Q: An arginine, flanked by valine and proline, sits in a loop of the target, a short-chain dehydrogenase reductase (SDR) from Lactobacillaceae.

Target: MTQTLVLVGIGKSGLGEAIIKRFAQANFKIILMGRNQAKLLATQTKLATEQIPVTIQQLNLTDSDSIRRAFSAIDQIDVLIYNAVARRSVESKDLSRQAAERDFAITVGGAIDCVQAALSKLNPENSAILFTGGGVALKPAIANSSMSLDKAALRNYAFGLAKNLQQRHVYVGTVTITQGVRPDSDYAPDKISAAYWQLYQVQPQNFEIII

Starting 76-residue minibinder: DDDDYDYFDAKKYFEDLKKAKNFKDLAKFYEKYFGQPPPPSIKNIKKYKKYMIRNYLKYGGPFKVDKKYLYKKLKE

Backbone model:
């Protein structure tokens, strides 16, 4: 049976593309979800030239109905990866409620909605839900206070979900990335993407790989 | 592009990186943006700063930034 990866958020760092490539090497069918249809199409076209077919699906991560509709056509999910994030240059003392709520809706709210939409479609024999975390969940960054708050919340949600879904043969885990994504380093996209595959394959009992 | 989700001030980020003149400054930069100490492998700050800008121009990065701005910063 062909296994299916759903990736929510391609990002700007090259990490999403590297994740797709790693799972395509294992013969996964790839469904890429994002807000910007033109960016989705450009990504699909680029990967097709590398002989990696990708199905694209537009959604709005602040709209629960949009998320439900995006998942409705999917028959089975073996791996769901939530990689979307809101970024904002703001220190804690300057963070407004409105900005915090907007960012939370993307980074955490969208993740919750995607999990809910995916639950009935997860492979009951073995499936995984993986989250892109950040070291800022553990130690906040002064200039990235909103993302630091959201990554902490997302990590907490992921651990609770991991305990909930253990008996359903659904593994839940996070890849907690402590440095910026940087090519030609230990944090290159292809090296980070290996952590997602490792998390899926090894399924460590602490539900986390910190890199 | 998902510009609606990106309110990151990339210009300030690279200005702060360029201002770091020693390892104490680099440690403050890393705490500010990553909440972590700098990688211990960094040995030459001038070389590292140019490497960061060059790699962003070649491969992209996690946030939107004007490439003309980065080319200007690389020449400074």

How do they meet?

A: That arginine, Arg182, lies against the binder's third helix. The second helix meets target Ile142 to Asn144, Gln179 and Gly180, while the acidic N-terminal loop reaches target Lys12, Arg35 and Arg87. All structures and binding changes here are computed, not measured.

Q: Binder Phe8 grazes target Arg87 to Ser89 and Asn144; binder Leu57 and Lys67 make no steady contact. Is F8Y+L57D+K67D tolerated without loss of affinity?

A: No, predicted affinity falls. No reliable pose emerges to show which mutation is responsible.

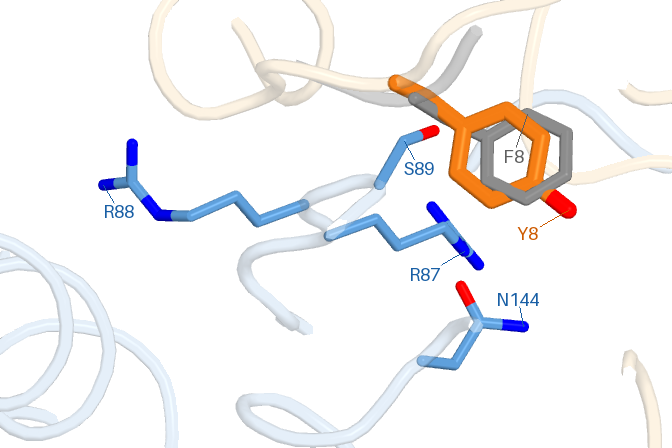
F8Y, old side chain gray and new orange, with target Arg87, Arg88, Ser89 and Asn144 in blue. These views use one predicted model apiece and draw its polar contacts as dashes; the discussion ignores those that don't recur across predictions.

Q: In helix 2, binder Tyr33 rests on target Ala143, its backbone hydrogen-bonding to Asn144. Does Y33V improve on the running best?

A: No, it is a predicted step backward, with no dependable pose. Valine may be too short and a poor fit for the helix.

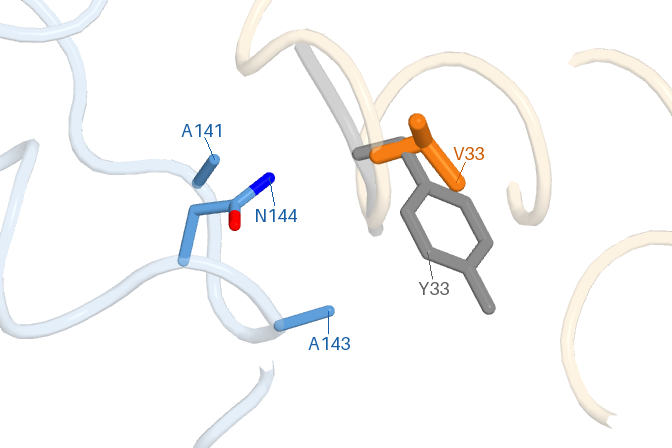
Y33V beside target Ala141, Ala143 and Asn144.

Q: Binder Phe34 lies against target Gln179 and Gly180. Does F34Y strengthen or weaken the complex?

A: It strengthens the modelled complex and becomes the running best. Tyrosine touches the same residues, so the contacts leave the gain unexplained.

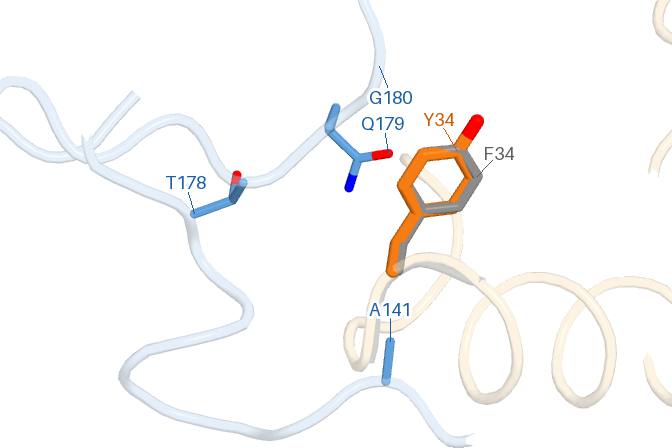
F34Y beside target Gln179 and Gly180.

Q: Binder Asp4 now lacks a steady partner, Asp9's backbone bonds to target Ser89, and Tyr34 covers target Gln179 and Gly180. Is D4K+D9E+Y34R likely to hurt?

A: Yes, it is predicted to hurt badly, leaving no reliable pose. Losing the ring or adding positive charge near a basic surface could be responsible.

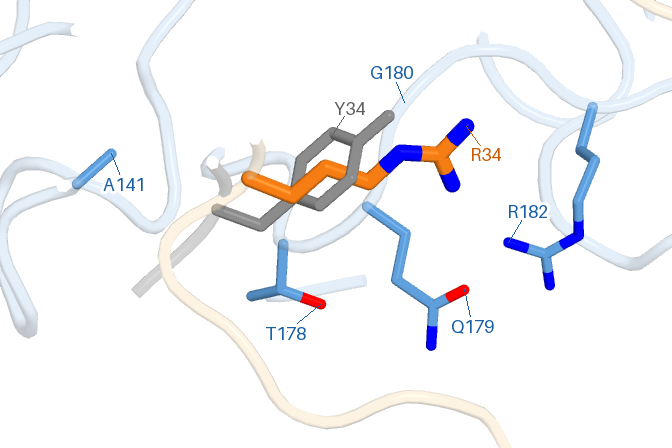
Y34R beside target Gln179, Gly180 and Arg182.

Q: Binder Tyr30 brushes target Gln179 and Arg182, and Tyr51, in helix 3, hydrogen-bonds to target Pro183's backbone. Is Y30Q+Y51D tolerated?

A: Yes, and predicted affinity even improves greatly, making this the running best. Gln30 hydrogen-bonds to target Gln179, and Asp51 nestles against target Arg182 and Pro183, despite Asp184's like charge nearby. Smaller polar side chains may fit this loop better, though neither mutation can be credited alone.

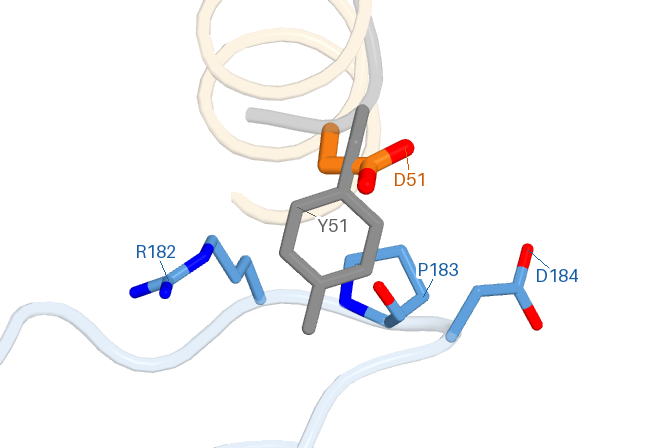
Y51D beside target Arg182, Pro183 and Asp184, with the old binder overlaid on the new pose.

Q: Binder Asp6 now forms salt bridges with target Lys12 and Arg87, and binder Pro62 grazes that lysine. Is D6L+P62A an improvement?

A: No, a predicted setback. Leu6 holds no steady contact while Ala62 still grazes the lysine, which points to the lost charge pairing.

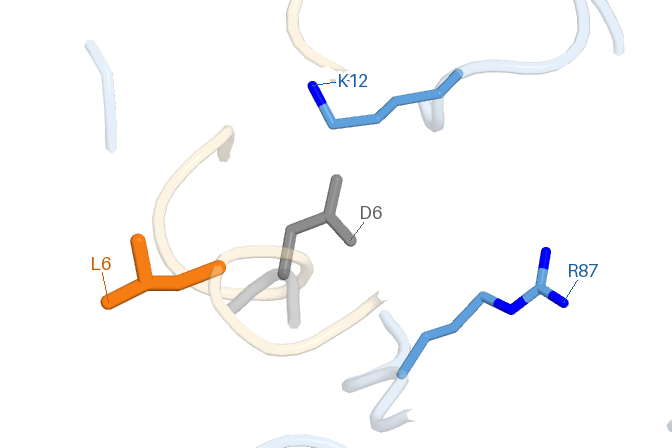
D6L beside target Lys12 and Arg87.

Q: Binder Tyr34 still covers target Gln179 and Gly180. Does reverting it, Y34F, strengthen or weaken the complex?

A: It weakens the modelled complex. Phenylalanine keeps both contacts, so the hydroxyl again seems useful, for no visible reason.

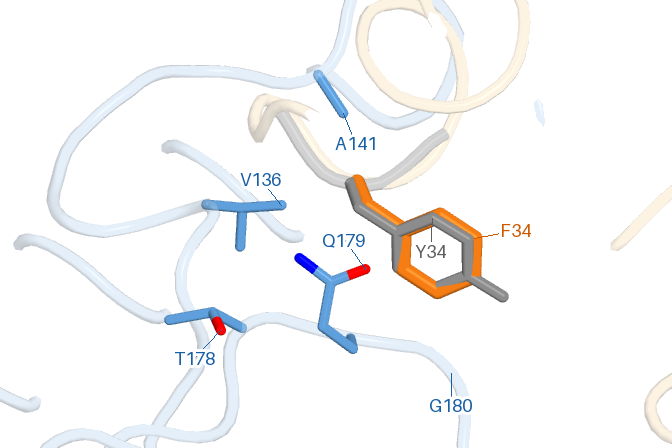
Y34F beside target Val136, Gln179 and Gly180.

Q: Binder Tyr48 leans on target Arg182. Binder Asn55 lies along target Val181 to Pro183, hydrogen-bonding to the Ser13 and Val181 backbones. Is Y48F+N55S likely to hurt?

A: Yes, predicted binding suffers. Phe48 keeps its contact, but Ser55 retains only the bond to target Val181, probably being too short to bridge both loops.

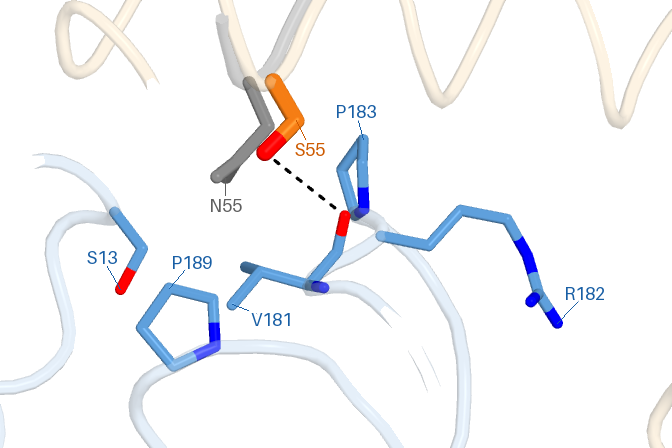
N55S beside target Ser13 and Val181 to Pro183.

Q: Binder Asp3 and Asp6 pair with target Lys12, Asp6 also with Arg87, and Asp51 touches target Arg182 and Pro183. Is D3N+D6L+D51A tolerated?

A: No, computed affinity drops. Ala51 keeps its packing and Leu6 touches both former partners, but Asn3 loses contact. The missing salt bridges are the likely cost.

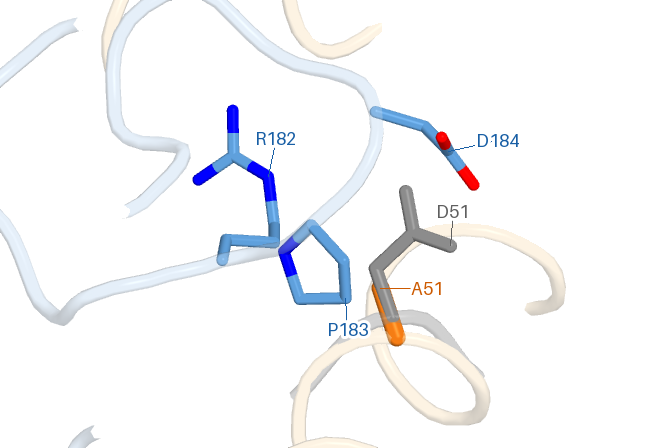
D51A beside target Arg182, Pro183 and Asp184.

Q: Does D6G alone, replacing that partner of target Lys12 and Arg87, improve on the running best?

A: No, it is predicted to bind less well. Gly6 only skims the target and neighbouring contacts shift, suggesting that aspartate helps position the binder's loop.

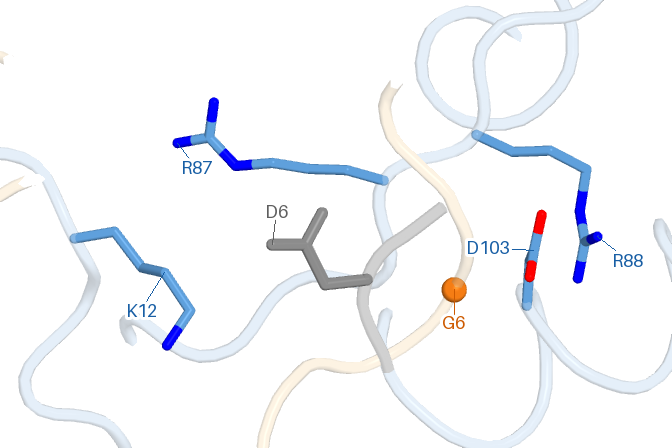
D6G beside target Lys12, Arg87, Arg88 and Asp103.

Q: Binder Gln30 bonds to target Gln179, while binder Arg54 rests on target Pro183 and pairs with Asp184. Does Q30E+R54K strengthen or weaken the complex?

A: It weakens the predicted complex. Glu30 loses the hydrogen bond, and Lys54, though still positive, has no steady partner. Either loss could matter.

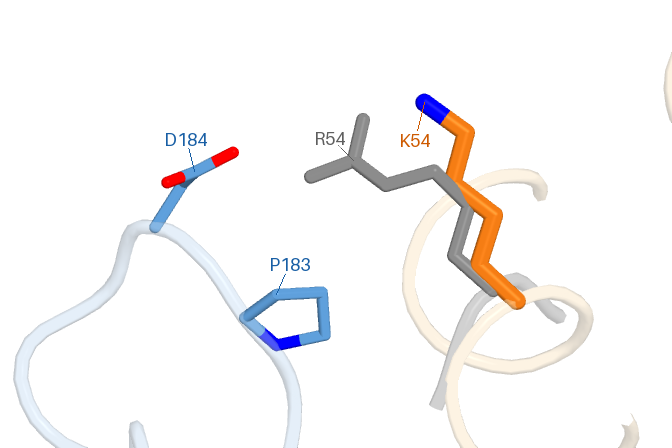
R54K beside target Pro183 and Asp184.

Q: Binder Lys18, in helix 1, has no steady contact. Lys32 bonds backbone to backbone with target Ile142 and Ala143, and Tyr34 covers target Gln179 and Gly180. Is K18M+K32L+Y34F likely to hurt?

A: No, it is predicted to help, and becomes the running best. Leu32 keeps the backbone bonds and adds packing against target Ile142, Phe34 keeps its contacts, and Met18 makes none. Since Y34F alone is unfavorable, the gain presumably comes from the others, plausibly leucine's hydrophobic contact.

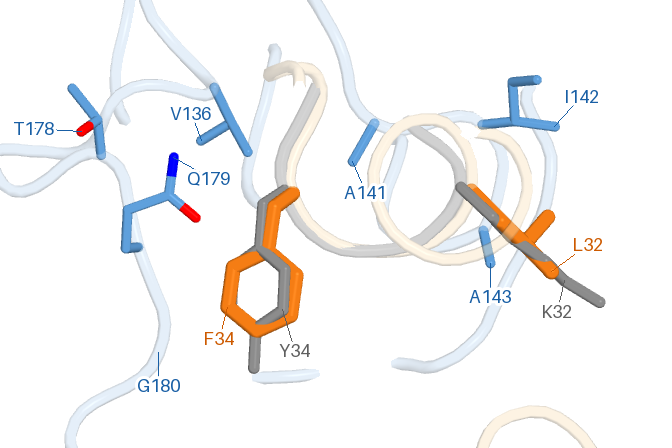
Y34F and K32L beside target Ile142, Ala143, Gln179 and Gly180.

Q: Binder Asp6 pairs with target Lys12, Tyr48 touches target Arg182, and Asn55 bridges target Ser13 and Val181. Is D6K+Y48E+N55Y tolerated?

A: No, predicted affinity falls sharply. Glu48 gains a salt bridge to target Arg182, but Tyr55 loses the bond to target Val181, and Lys6 loses contact, perhaps repelled by the target's lysine.

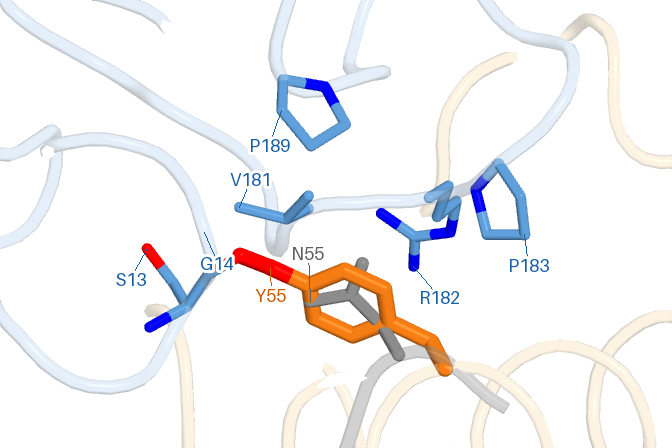
N55Y beside target Ser13, Val181 and Pro183.

Q: In the binder's loops, Asp1 grazes target Lys39, Pro39 sits against target Gln179 and Tyr187, and Ile42 brushes target Arg182. Is D1W+P39Y+I42Y an improvement?

A: No, a computed step backward. Trp1 reaches target Arg35, but Tyr39 loses contact, and binder Gln30 and Pro37 lose their bonds to target Gln179. Proline's rigidity may hold this stretch in place.

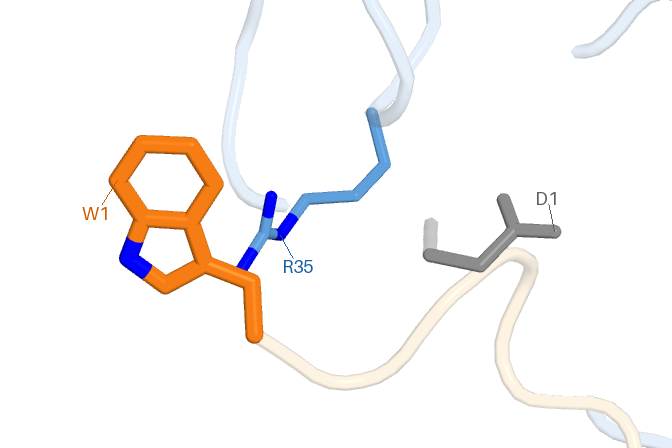
D1W beside target Arg35, with the old binder overlaid on the new pose.

Q: Binder Phe8 now rests on target Arg87. Does F8L strengthen or weaken the complex?

A: It weakens the modelled complex. Leu8 touches the same arginine, so the contacts offer no clear explanation.

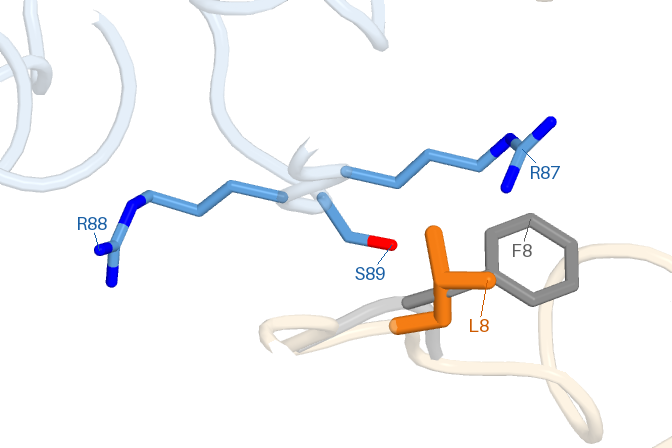
F8L beside target Arg87, Arg88 and Ser89.

Q: Binder Gly60, in a loop, skims target Lys12. Is the combination F8L+G60Y likely to hurt?

A: Yes, weaker binding is expected. Leu8 still meets target Arg87 and Tyr60 finds no steady partner, so apparently nothing makes up for replacing Phe8.

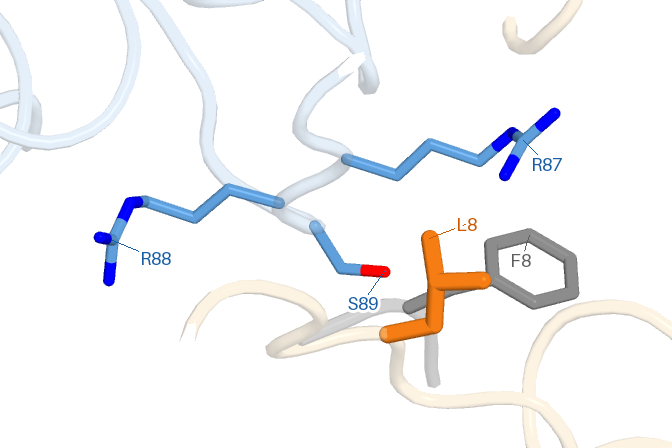
F8L, from F8L+G60Y, beside target Arg87, Arg88 and Ser89.

Q: Binder Met52 touches target Gly180 and Arg182, Arg54 pairs with target Asp184, and Asn55 bonds to target Ser13 and Val181. Is M52R+R54K+N55H tolerated?

A: No, predicted affinity declines. Arg52 bonds to target Val181's backbone, but His55 gives up its own bond there and Lys54 loses the salt bridge. Those losses probably outweigh the gain.

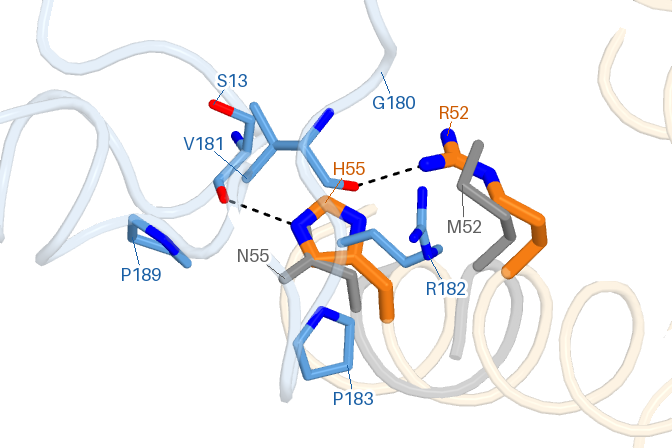
N55H and M52R beside target Ser13 and Gly180 to Pro183.

Q: Binder Phe8 meets target Arg87, Leu32 meets target Ile142 and Ala143, and Phe34 meets target Gln179 and Gly180. Does F8D+L32F+F34D improve on the running best?

A: No, it is a large predicted setback, without a credible pose. Trading aromatic rings for small charged groups may remove needed packing, though L32F could contribute.

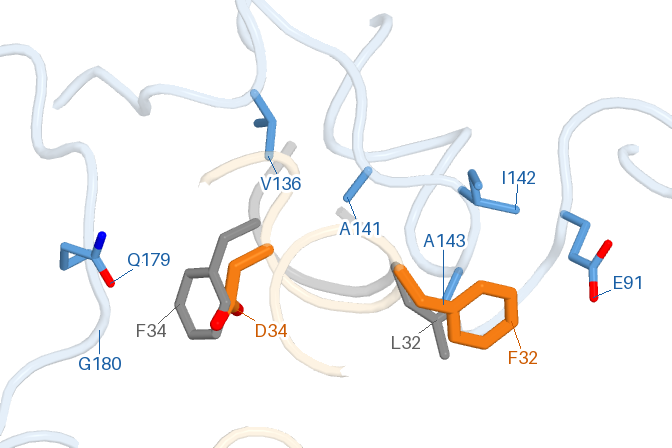
L32F and F34D beside target Ile142, Ala143, Gln179 and Gly180.

Q: Which design is best overall?

A: The one carrying K18M+Y30Q+K32L+Y51D, with position 34 back at phenylalanine. It is predicted to bind far better than the start, through a confidently modelled interface.

Its sequence: DDDDYDYFDAKKYFEDLMKAKNFKDLAKFQELYFGQPPPPSIKNIKKYKKDMIRNYLKYGGPFKVDKKYLYKKLKE

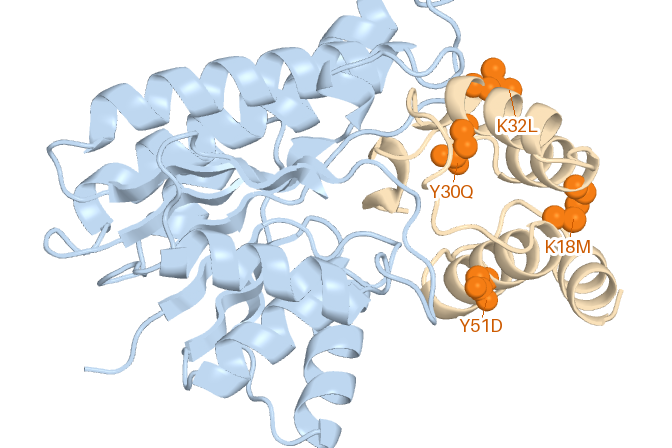
The whole final complex, target pale blue and binder pale orange, with side chains that differ from the start as orange spheres.

Q: What does this target want from a binder?

A: The predictions favor an acidic N-terminal loop, especially Asp6, facing the target's basic patch around Lys12. Binder Tyr5 and Tyr7 bond backbone to backbone with target Arg87, and phenylalanine is preferred to leucine at position 8.

In the binder's second helix, they favor Gln30 as a hydrogen-bonding partner for target Gln179, hydrophobic Leu32 against target Ile142, and aromatic rings at 33 and 34. Tyrosine beats phenylalanine at 34 in direct comparisons, though it is untested alongside Leu32.

Along the target's Gln179 to Asp184 loop, they favor binder Pro39, a compact Asp51, Arg54 for its salt bridge, and Asn55 to bridge two target backbones, though these preferences come from steps with several mutations. They disfavor stripping or reversing the N-terminal charges, placing charged residues at 34, and assuming that a conservative swap, such as lysine for arginine, preserves a contact.